Editing an antibody Fv against a Nitrospirota thioredoxin family protein

The target is a thioredoxin family protein from Nitrospirota.

Target sequence: MIQVTILSRHQCELCDVVLNMARRLQATTPFGLNHVNIDADAQLLARYGSRVPVLLIDQVEIGSGAITEADLRRAIKRARWRKPISRILSRLRATLRRGRPFL

Starting antibody Fv: VH: QVQLVESGGGSVQPGRSLRLSCEASGFTVRDSLMHWVRQPPGKGLEWVSSIYRDDGNIAYADSVKGRFTISRDNARNSLYLQMNSLRLEDTAFYYCAKANVGGSRGSPWREYWGQGTLVTVSS VL: QSVLTQPPSASGTPGQRVTISCSGSSSNIGDAFIYWYQQLPGTAPKLLIYRDNERASGVPDRFSGSRSGTSASLAISGLRSEDEADYYCAATGNSETFGRVFGTGTKVTVL

Predicted complex (target, then binder):
């Protein structure tokens, strides 16, 4: 299952909006949702604190700031296509290693 | 302390342009979520535009899209609203505001607003 | 642009409780929290309530907010003459704009 992570801080209006939007979308679109408040983590604050909200999909940073529903839907769609394609490519590599003809 | 001071309002004819300024102190505009909000005299509040951080995090109300441009000058710590092709319905007090985009747990939730600057569009 | 609907006025005598409704639709309130602002004559708006029911710093506990679906309410208990002002609800705009959708405003009169 695709994992969507939203990095946030306390006292963050835009974080509220993006997180609430992601929760609503999750009701109709399957993905895992992880809310991480970074205020207690000095390393995360140094890296992300001035850029919240930060959107990660499967631990890859996709965007930050004014993340729209269209942005999140697009990112999830791309992550889903990437996963099946990667598994198909892995099976093709395994077949080629066994000396089977490609096509 | 945090302060926001708007300027650049005035009276102009329809079709003309004005540029509003919002000088900020006590925080960095570059790292903040900033809004322009307007209020026609004796009427309600209407959101106009927002900017967050550098590059590409800009939004406009449909009523001003294509005519108004929000920008900032990080060196002067200032926010701007360029208003082109002004119409009678653009007559309003214009406020700049700073929203919350992060803080320690237990920090007070505060919003900071300037005093407003009046734009009058009349023939 | 959509707006949130409020009654144009409300009134009460000192000590009474006044409530102000704020109504929207899923398209303008949807994902957002409701904020409440007080605007005294000739001044900028002041935040009273954020996240539907949390009081901003320095706001007395006689101000309270609540929300049910696409409707919200501000209550002022123990009404005082200094509470005579205009009151606005607001939602952070939909995810397309990240701006704010304001209510039509309610003038509160203390009799």
């Amino acid at each position: 299952m695709i994992q969507v992570t939203i990095l946030s801080r306390h006292q963050c209006e835009l974080c509220d909006v993006v997180l609430n939007m992601a929760r609503r979308l999750q009701a109709t679109t399957p993905f895992g949702l992880n809310h991480v408040n970074i205020d207690a983590d000095a390393q995360l604050l140094a890296r992300y604190g001035s850029r919240v909200p930060v959107l990660l999909i499967d631990q890859v940073e996709i965007g930050s700031g004014a993340i729209t529903e269209a942005d999140l839907r697009r990112a999830i769609k791309r992550a889903r296509w990437r996963k099946p394609i990667s598994r198909i490519l892995s099976r093709l590599r395994a077949t080629l290693r066994r000396g089977r003809p490609f096509l | 302390q945090v302060q926001l001071v708007e300027s650049g309002g005035g009276s102009v004819q329809p079709g003309r342009s004005l540029r509003l300024s919002c000088e900020a102190s006590g925080f960095t505009v570059r790292d903040s979520l900033m809004h322009w909000v307007r209020q026609p005299p004796g009427k309600g509040l209407e959101w106009v535009s927002s900017i967050y951080r550098d590059d590409g995090n800009i939004a406009y109300a449909d009523s001003v899209k294509g005519r108004f441009t929000i920008s900032r000058d990080n060196a002067r710590n200032s926010l701007y609203l360029q208003m082109n092709s002004l119409r009678l319905e653009d007559t309003a007090f214009y406020y700049c505001a700073k929203a919350n985009v992060g803080g320690s747990r237990g920090s007070p939730w505060r919003e900071y607003w300037g005093q407003g600057t009046l734009v009058t569009v009349s023939s | 642009q959509s707006v949130l609907t409020q009654p144009p006025s409300a009134s009460g005598t000192p000590g009474q409780r006044v409530t102000i409704s704020c109504s929207g639709s899923s398209s303008n309130i949807g994902d957002a929290f409701i904020y409440w602002y007080q605007q005294l004559p000739g001044t900028a708006p002041k935040l009273l309530i954020y996240r539907d029911n949390e009081r901003a710093s320095g706001v007395p506990d006689r101000f309270s907010g609540s929300r049910s679906g696409t409707s919200a309410s501000l209550a002022i208990s123990g009404l005082r003459s200094e509470d005579e002002a205009d009151y606005y609800c607001a939602a952070t705009g939909n995810s397309e704009t990240f701006g704010r959708v304001f209510g039509t405003g309610t003038k509160v009169t203390v009799l």

The site on the target includes the R9 to C12 loop and the helix after it, which presents acidic E13 and D16, hydrophobic L14, V17 and M21, and polar N20 and R24. Alongside lie the G49 to V52 loop and the stretch from S64 to A70. In the starting design, heavy CDR-H3 follows the backbone around Q11, heavy CDR-H2 reaches S50 and A66, and the light chain covers the helix.

Antibody residues are always marked heavy or light and are numbered sequentially along each chain; unmarked residues belong to the target. Nothing here is measured, and every structure and outcome is a computed prediction. Each variant is compared with its parent, the best design up to that point.

1. In the heavy G102N variant, predicted recognition of the target is better. The glycine, in CDR-H3, offers only a backbone hydrogen bond with Q11. Asparagine keeps it, adds one from its backbone to R9, and rests against S50 while hydrogen bonding to that residue's backbone. Bridging two target loops plausibly explains the gain. This variant becomes the parent.

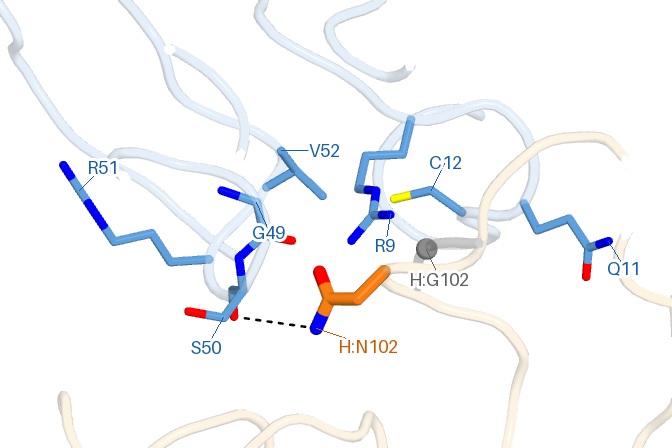
Heavy G102N near target R9, Q11 and S50, with the old residue in gray, the new side chain in orange and target residues in blue. Only one of the repeated predictions is pictured each time, with dashes for its possible hydrogen bonds; the discussion ignores those that don't recur across predictions.

2. For predicted binding, heavy N102D is strongly detrimental. Aspartate retains the backbone bonds to R9 and Q11 but loses both contacts with S50. Its shape resembles asparagine's, but its charged side chain cannot donate a hydrogen bond, which is probably what the S50 backbone needs. The parent keeps asparagine.

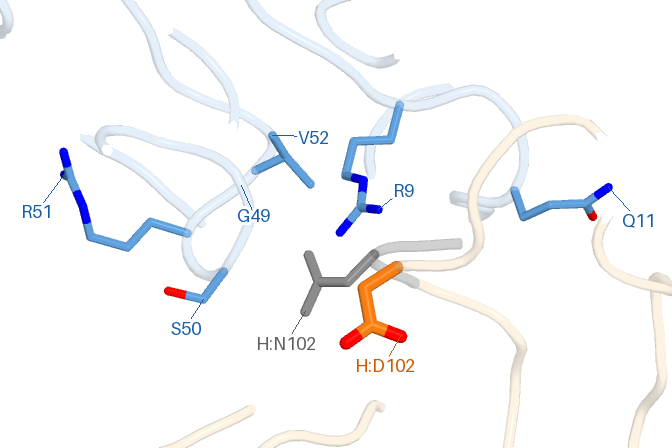
Heavy N102D with target R9, Q11 and G49 to V52.

3. Light T92V, when placed in the parent, leaves predicted binding about where it was. Both side chains pack against E13 from CDR-L3, and their similar shapes suggest that the threonine hydroxyl adds little. The edit is not kept.

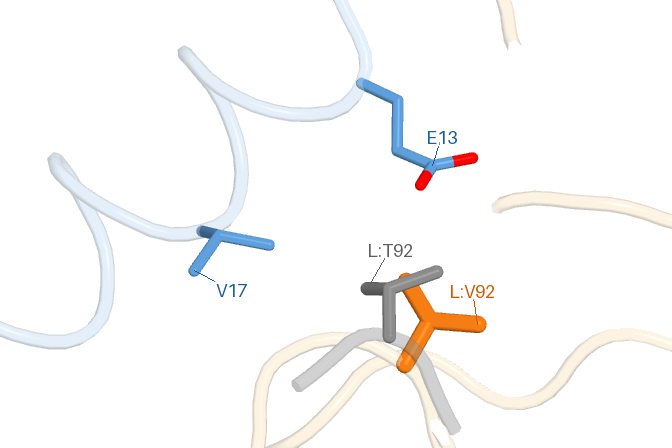
Light T92V beside target E13 and V17.

4. In the heavy L33I variant, modelled recognition is much poorer. The CDR-H1 leucine only grazes E13, whereas isoleucine packs against E13 and L14. Elsewhere, however, heavy R53 loses its bond to S50, and CDR-H3 loses contacts with Q11 and C12. Branching close to the backbone may disturb the neighboring loops, and leucine stays.

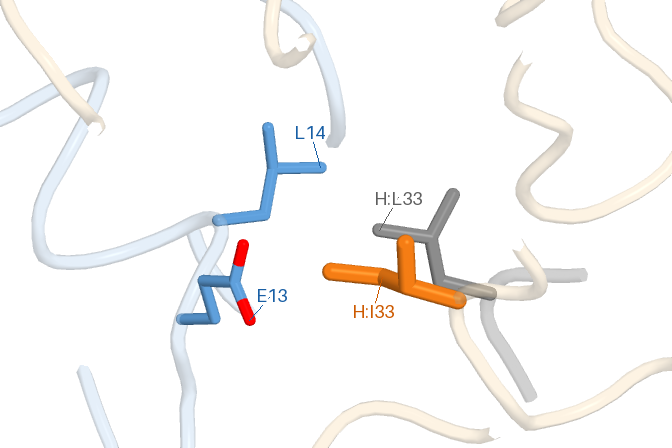
Heavy L33I beside target E13 and L14.

5. For binding to the target, heavy A99K is predicted to be very detrimental. Alanine and lysine alike make only glancing contact with E13, so the new charge finds no salt bridge. Light T92 gains a bond to E13, but heavy N102 loses its bonds to Q11 and S50. A long side chain at the base of CDR-H3 may displace the loop. The edit is dropped.

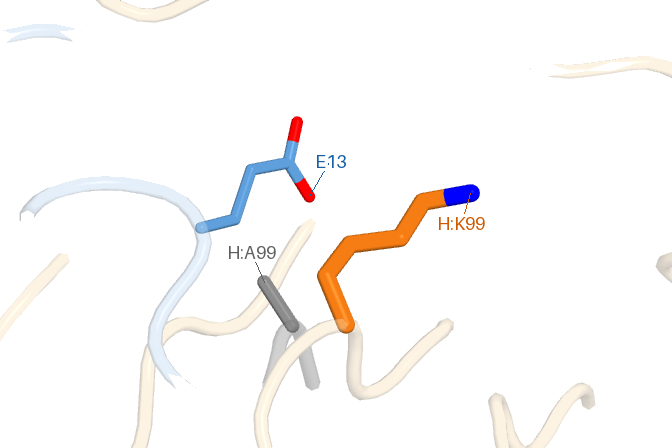
Heavy A99K near target E13.

6. Light F98G, when placed in the parent, shifts predicted binding unfavorably. The CDR-L3 phenylalanine lies against L14 and A66, while glycine makes no lasting target contact. The cost could come from lost packing or from a more flexible loop. The parent is unchanged.

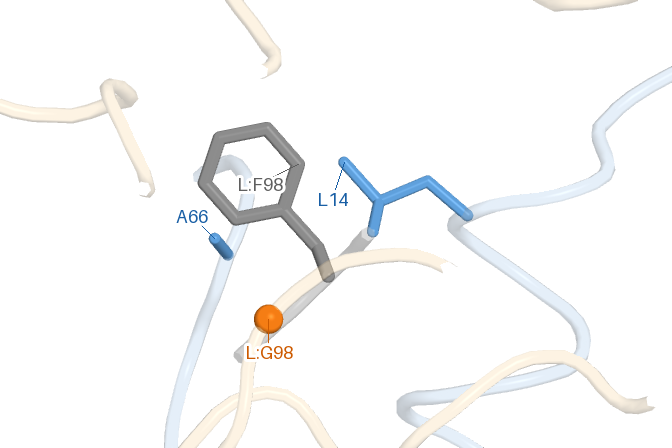
Light F98G with target L14 and A66.

7. In the variant combining heavy S104P, light F33N and light S95L, predicted recognition is better. At heavy 104, serine's backbone bond to Q11 gives way to a proline that skims R9 and Q11. At light 33, a ring lying against D16 becomes an amide that hydrogen bonds to D16 and N20, a natural match for these polar residues. At light 95, a serine that hardly reaches T68 and E69 becomes a leucine packed against hydrophobic V17, V18 and M21. The edits arrive together, so none can be credited alone. All three enter the parent.

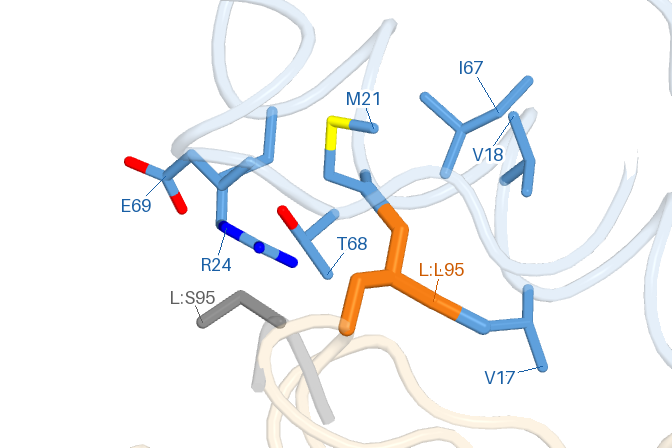
Light S95L with target V17, V18, M21, T68 and E69.

8. For predicted binding, light F98V is detrimental. Valine is hydrophobic, but it does not reproduce phenylalanine's packing against L14 and A66, and CDR-H3 contacts with Q11 also rearrange. Like glycine, it may be too small for this position. It is not kept.

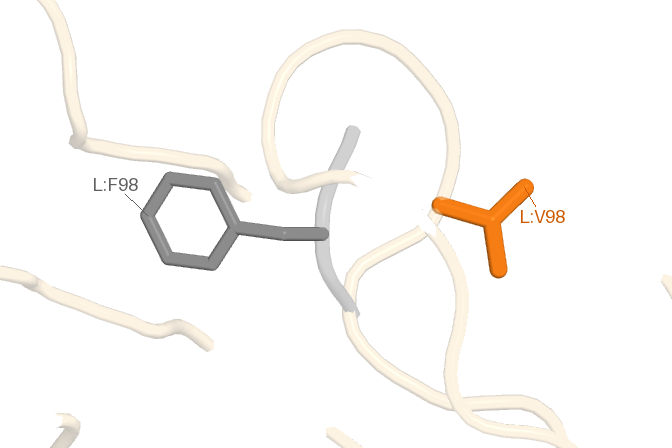
Light F98V, with the old binder overlaid on the new pose and no target residue near enough to draw.

9. Light F98L, when placed in the parent, leaves modelled binding essentially unchanged. Leucine reaches L14 and A66 as phenylalanine does, and neighboring light T97 gains packing against V17 and A66. A sufficiently long aliphatic side chain can apparently stand in for the ring. The parent retains phenylalanine.

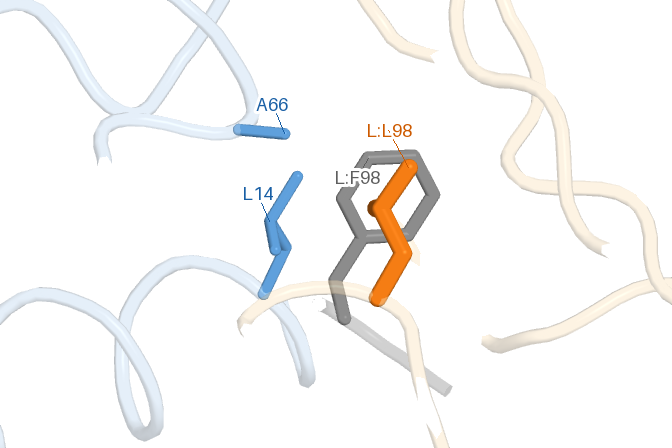
Light F98L beside target L14 and A66.

10. In the heavy R53G variant, predicted recognition is intact. The CDR-H2 arginine bonds to the S50 backbone and lies against R51, and glycine does neither. Those contacts may be offset by repulsion between the two arginines, so that removing the side chain costs little. The edit is not carried forward.

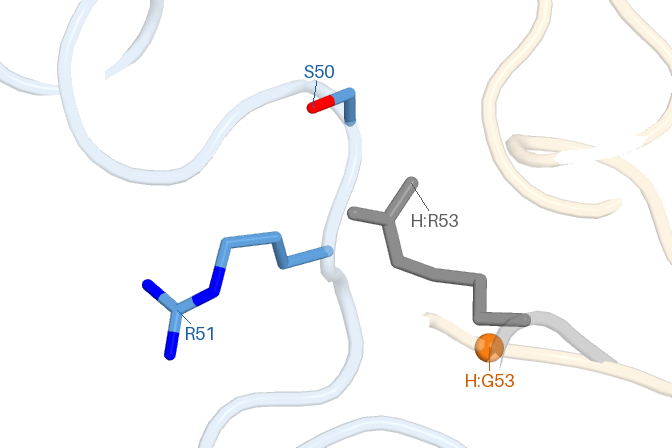
Heavy R53G with target S50 and R51.

11. For binding to the target, heavy N102Y is predicted to be detrimental. Tyrosine packs against R9, C12 and V52 but gives up asparagine's bonds to R9, Q11 and S50. Neighboring CDR-H3 residues lose backbone pairings with Q11 and E13, although some new bonds form. Together with the aspartate result, this suggests that the position suits a compact hydrogen bond donor. Asparagine stays.

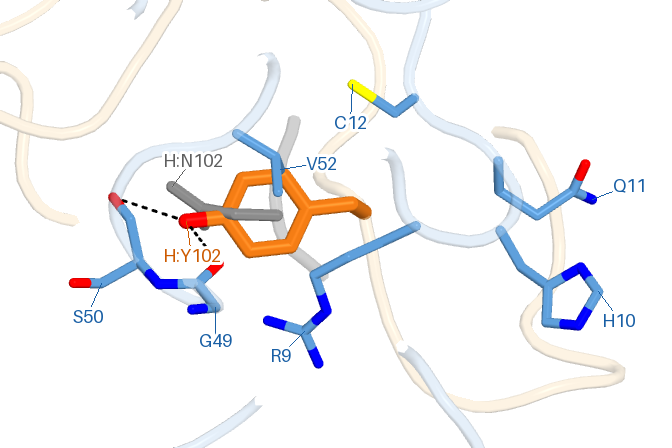
Heavy N102Y among target R9 to C12, S50 and V52.

12. Light R51N, when placed in the parent, sharply weakens predicted binding. The CDR-L2 arginine packs against D16, forms a salt bridge with it and bonds to the H10 backbone. Asparagine manages only a hydrogen bond to D16. Charge and reach probably both matter, and the parent keeps arginine.

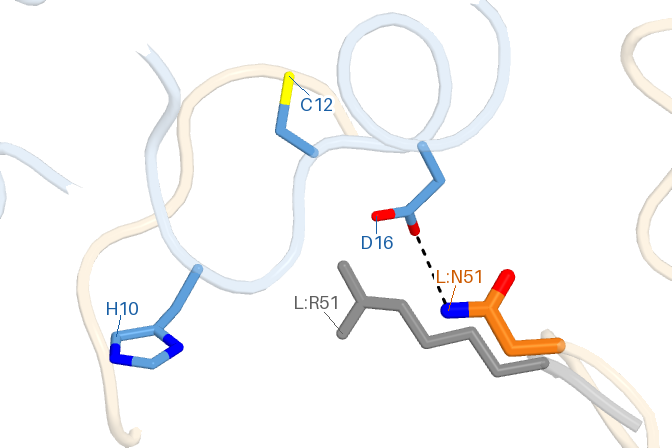
Light R51N with target H10, C12 and D16.

13. In the heavy N100H variant, computed recognition is poorer. Asparagine pairs backbone to backbone with E13, whereas histidine rests on Q11 and bonds to its backbone. Heavy V101 and heavy N102 lose their own backbone pairings with Q11, which suggests that the ring pulls CDR-H3 out of alignment. The edit is dropped.

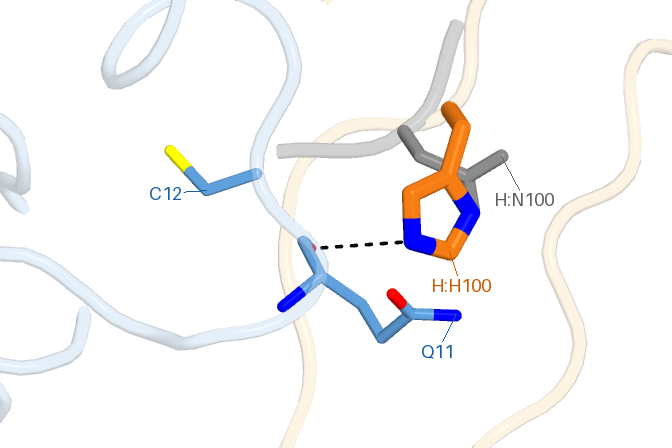
Heavy N100H beside target Q11 and C12.

14. For predicted binding, heavy A99L is strongly detrimental. Leucine, like alanine, scarcely meets E13, yet heavy V101 loses its bond with Q11 and heavy N102 lets go of S50. A charged and a hydrophobic replacement both fare badly, so size is the likely problem. Alanine stays.

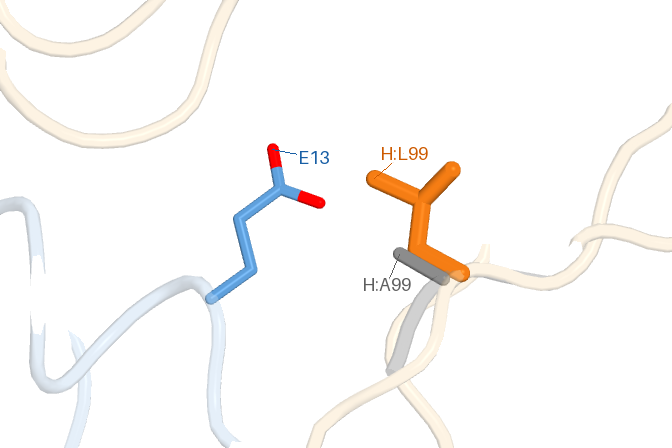
Heavy A99L near target E13.

15. Heavy N57T, when placed in the parent, shifts modelled binding unfavorably. Both residues pack against A66 from CDR-H2, but only asparagine bonds to its backbone. The shorter threonine probably cannot place its hydroxyl where the amide sits. The parent is unchanged.

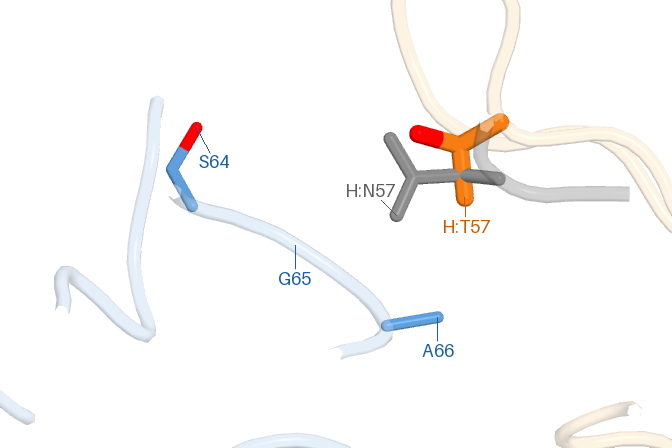
Heavy N57T with target S64, G65 and A66.

16. In the light F98Y variant, predicted recognition is better. Tyrosine gives up the packing against L14 and A66 and has no persistent target contact, so its own contacts do not explain the gain. Nearby, light N94 now packs against V17 and bonds to the I67 backbone. A large residue here may act by shaping CDR-L3, which would also fit the glycine, valine and leucine results. This variant becomes the parent.

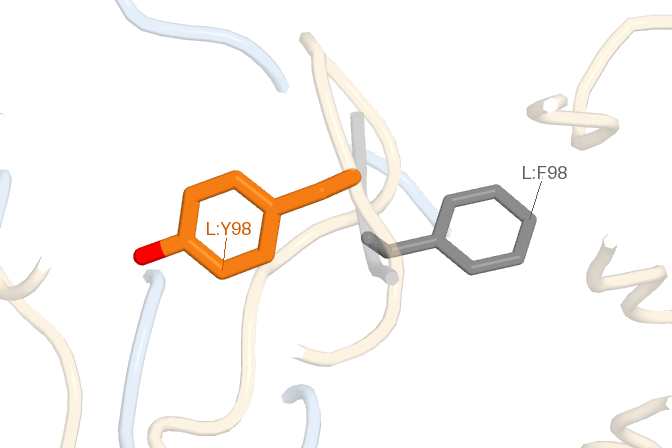
Light F98Y, with the old binder overlaid on the new pose and no target residue within drawing range.

17. For binding to the target, heavy W109M is predicted to be detrimental. Both side chains pack against Q11 from CDR-H3, so the contacts leave the difference unexplained. The broad, rigid indole may support the loop better than flexible methionine. Tryptophan stays.

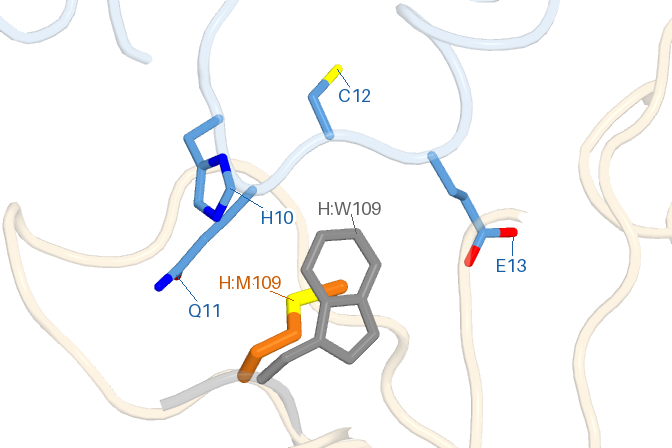
Heavy W109M beside target H10 to E13.

The best design overall is variant 16, which carries heavy G102N and S104P with light F33N, S95L and F98Y. It is predicted to bind far better than the starting design, and its interface is modelled with confidence.

Final sequence: VH: QVQLVESGGGSVQPGRSLRLSCEASGFTVRDSLMHWVRQPPGKGLEWVSSIYRDDGNIAYADSVKGRFTISRDNARNSLYLQMNSLRLEDTAFYYCAKANVNGPRGSPWREYWGQGTLVTVSS VL: QSVLTQPPSASGTPGQRVTISCSGSSSNIGDANIYWYQQLPGTAPKLLIYRDNERASGVPDRFSGSRSGTSASLAISGLRSEDEADYYCAATGNLETYGRVFGTGTKVTVL

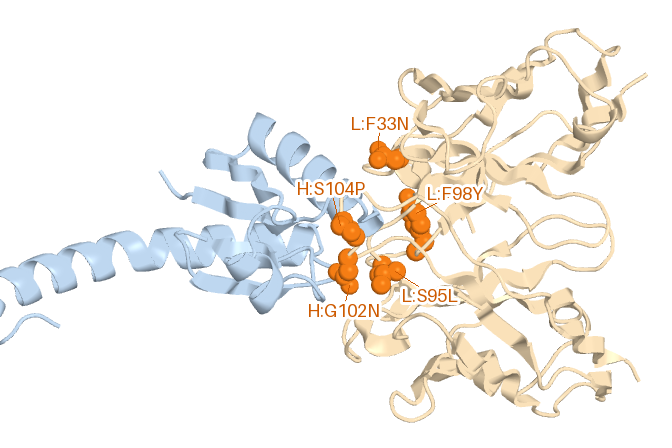
The final complex, with the target in pale blue, the binder in pale orange and side chains that differ from the start as orange spheres.

The predictions favor a binder that pairs its CDR-H3 backbone with Q11 and E13. That arrangement does best with a small alanine at heavy 99, asparagine at heavy 100, tryptophan at heavy 109, and an asparagine at heavy 102 that reaches the S50 backbone. Another amide, at heavy 57, suits the A66 backbone, and leucine is preferred to isoleucine at heavy 33.

Along the helix, the predictions favor a long, positive side chain at light 51 against D16. Light R100 and light D31 form further salt bridges with E13 and R24, though no variant tests them. Heavy P104, light N33 and light L95 are favored as a set, with the leucine resting against A66 in the final model. Light 98 prefers a large side chain, with tyrosine the best of those tried, while heavy 53 tolerates glycine and light 92 tolerates valine.

The predictions argue against bulk at the base of CDR-H3, a carboxylate or large ring at heavy 102, a short neutral residue at light 51 and a small one at light 98. They also disfavor extra packing that comes at the expense of hydrogen bonds to the target's backbone.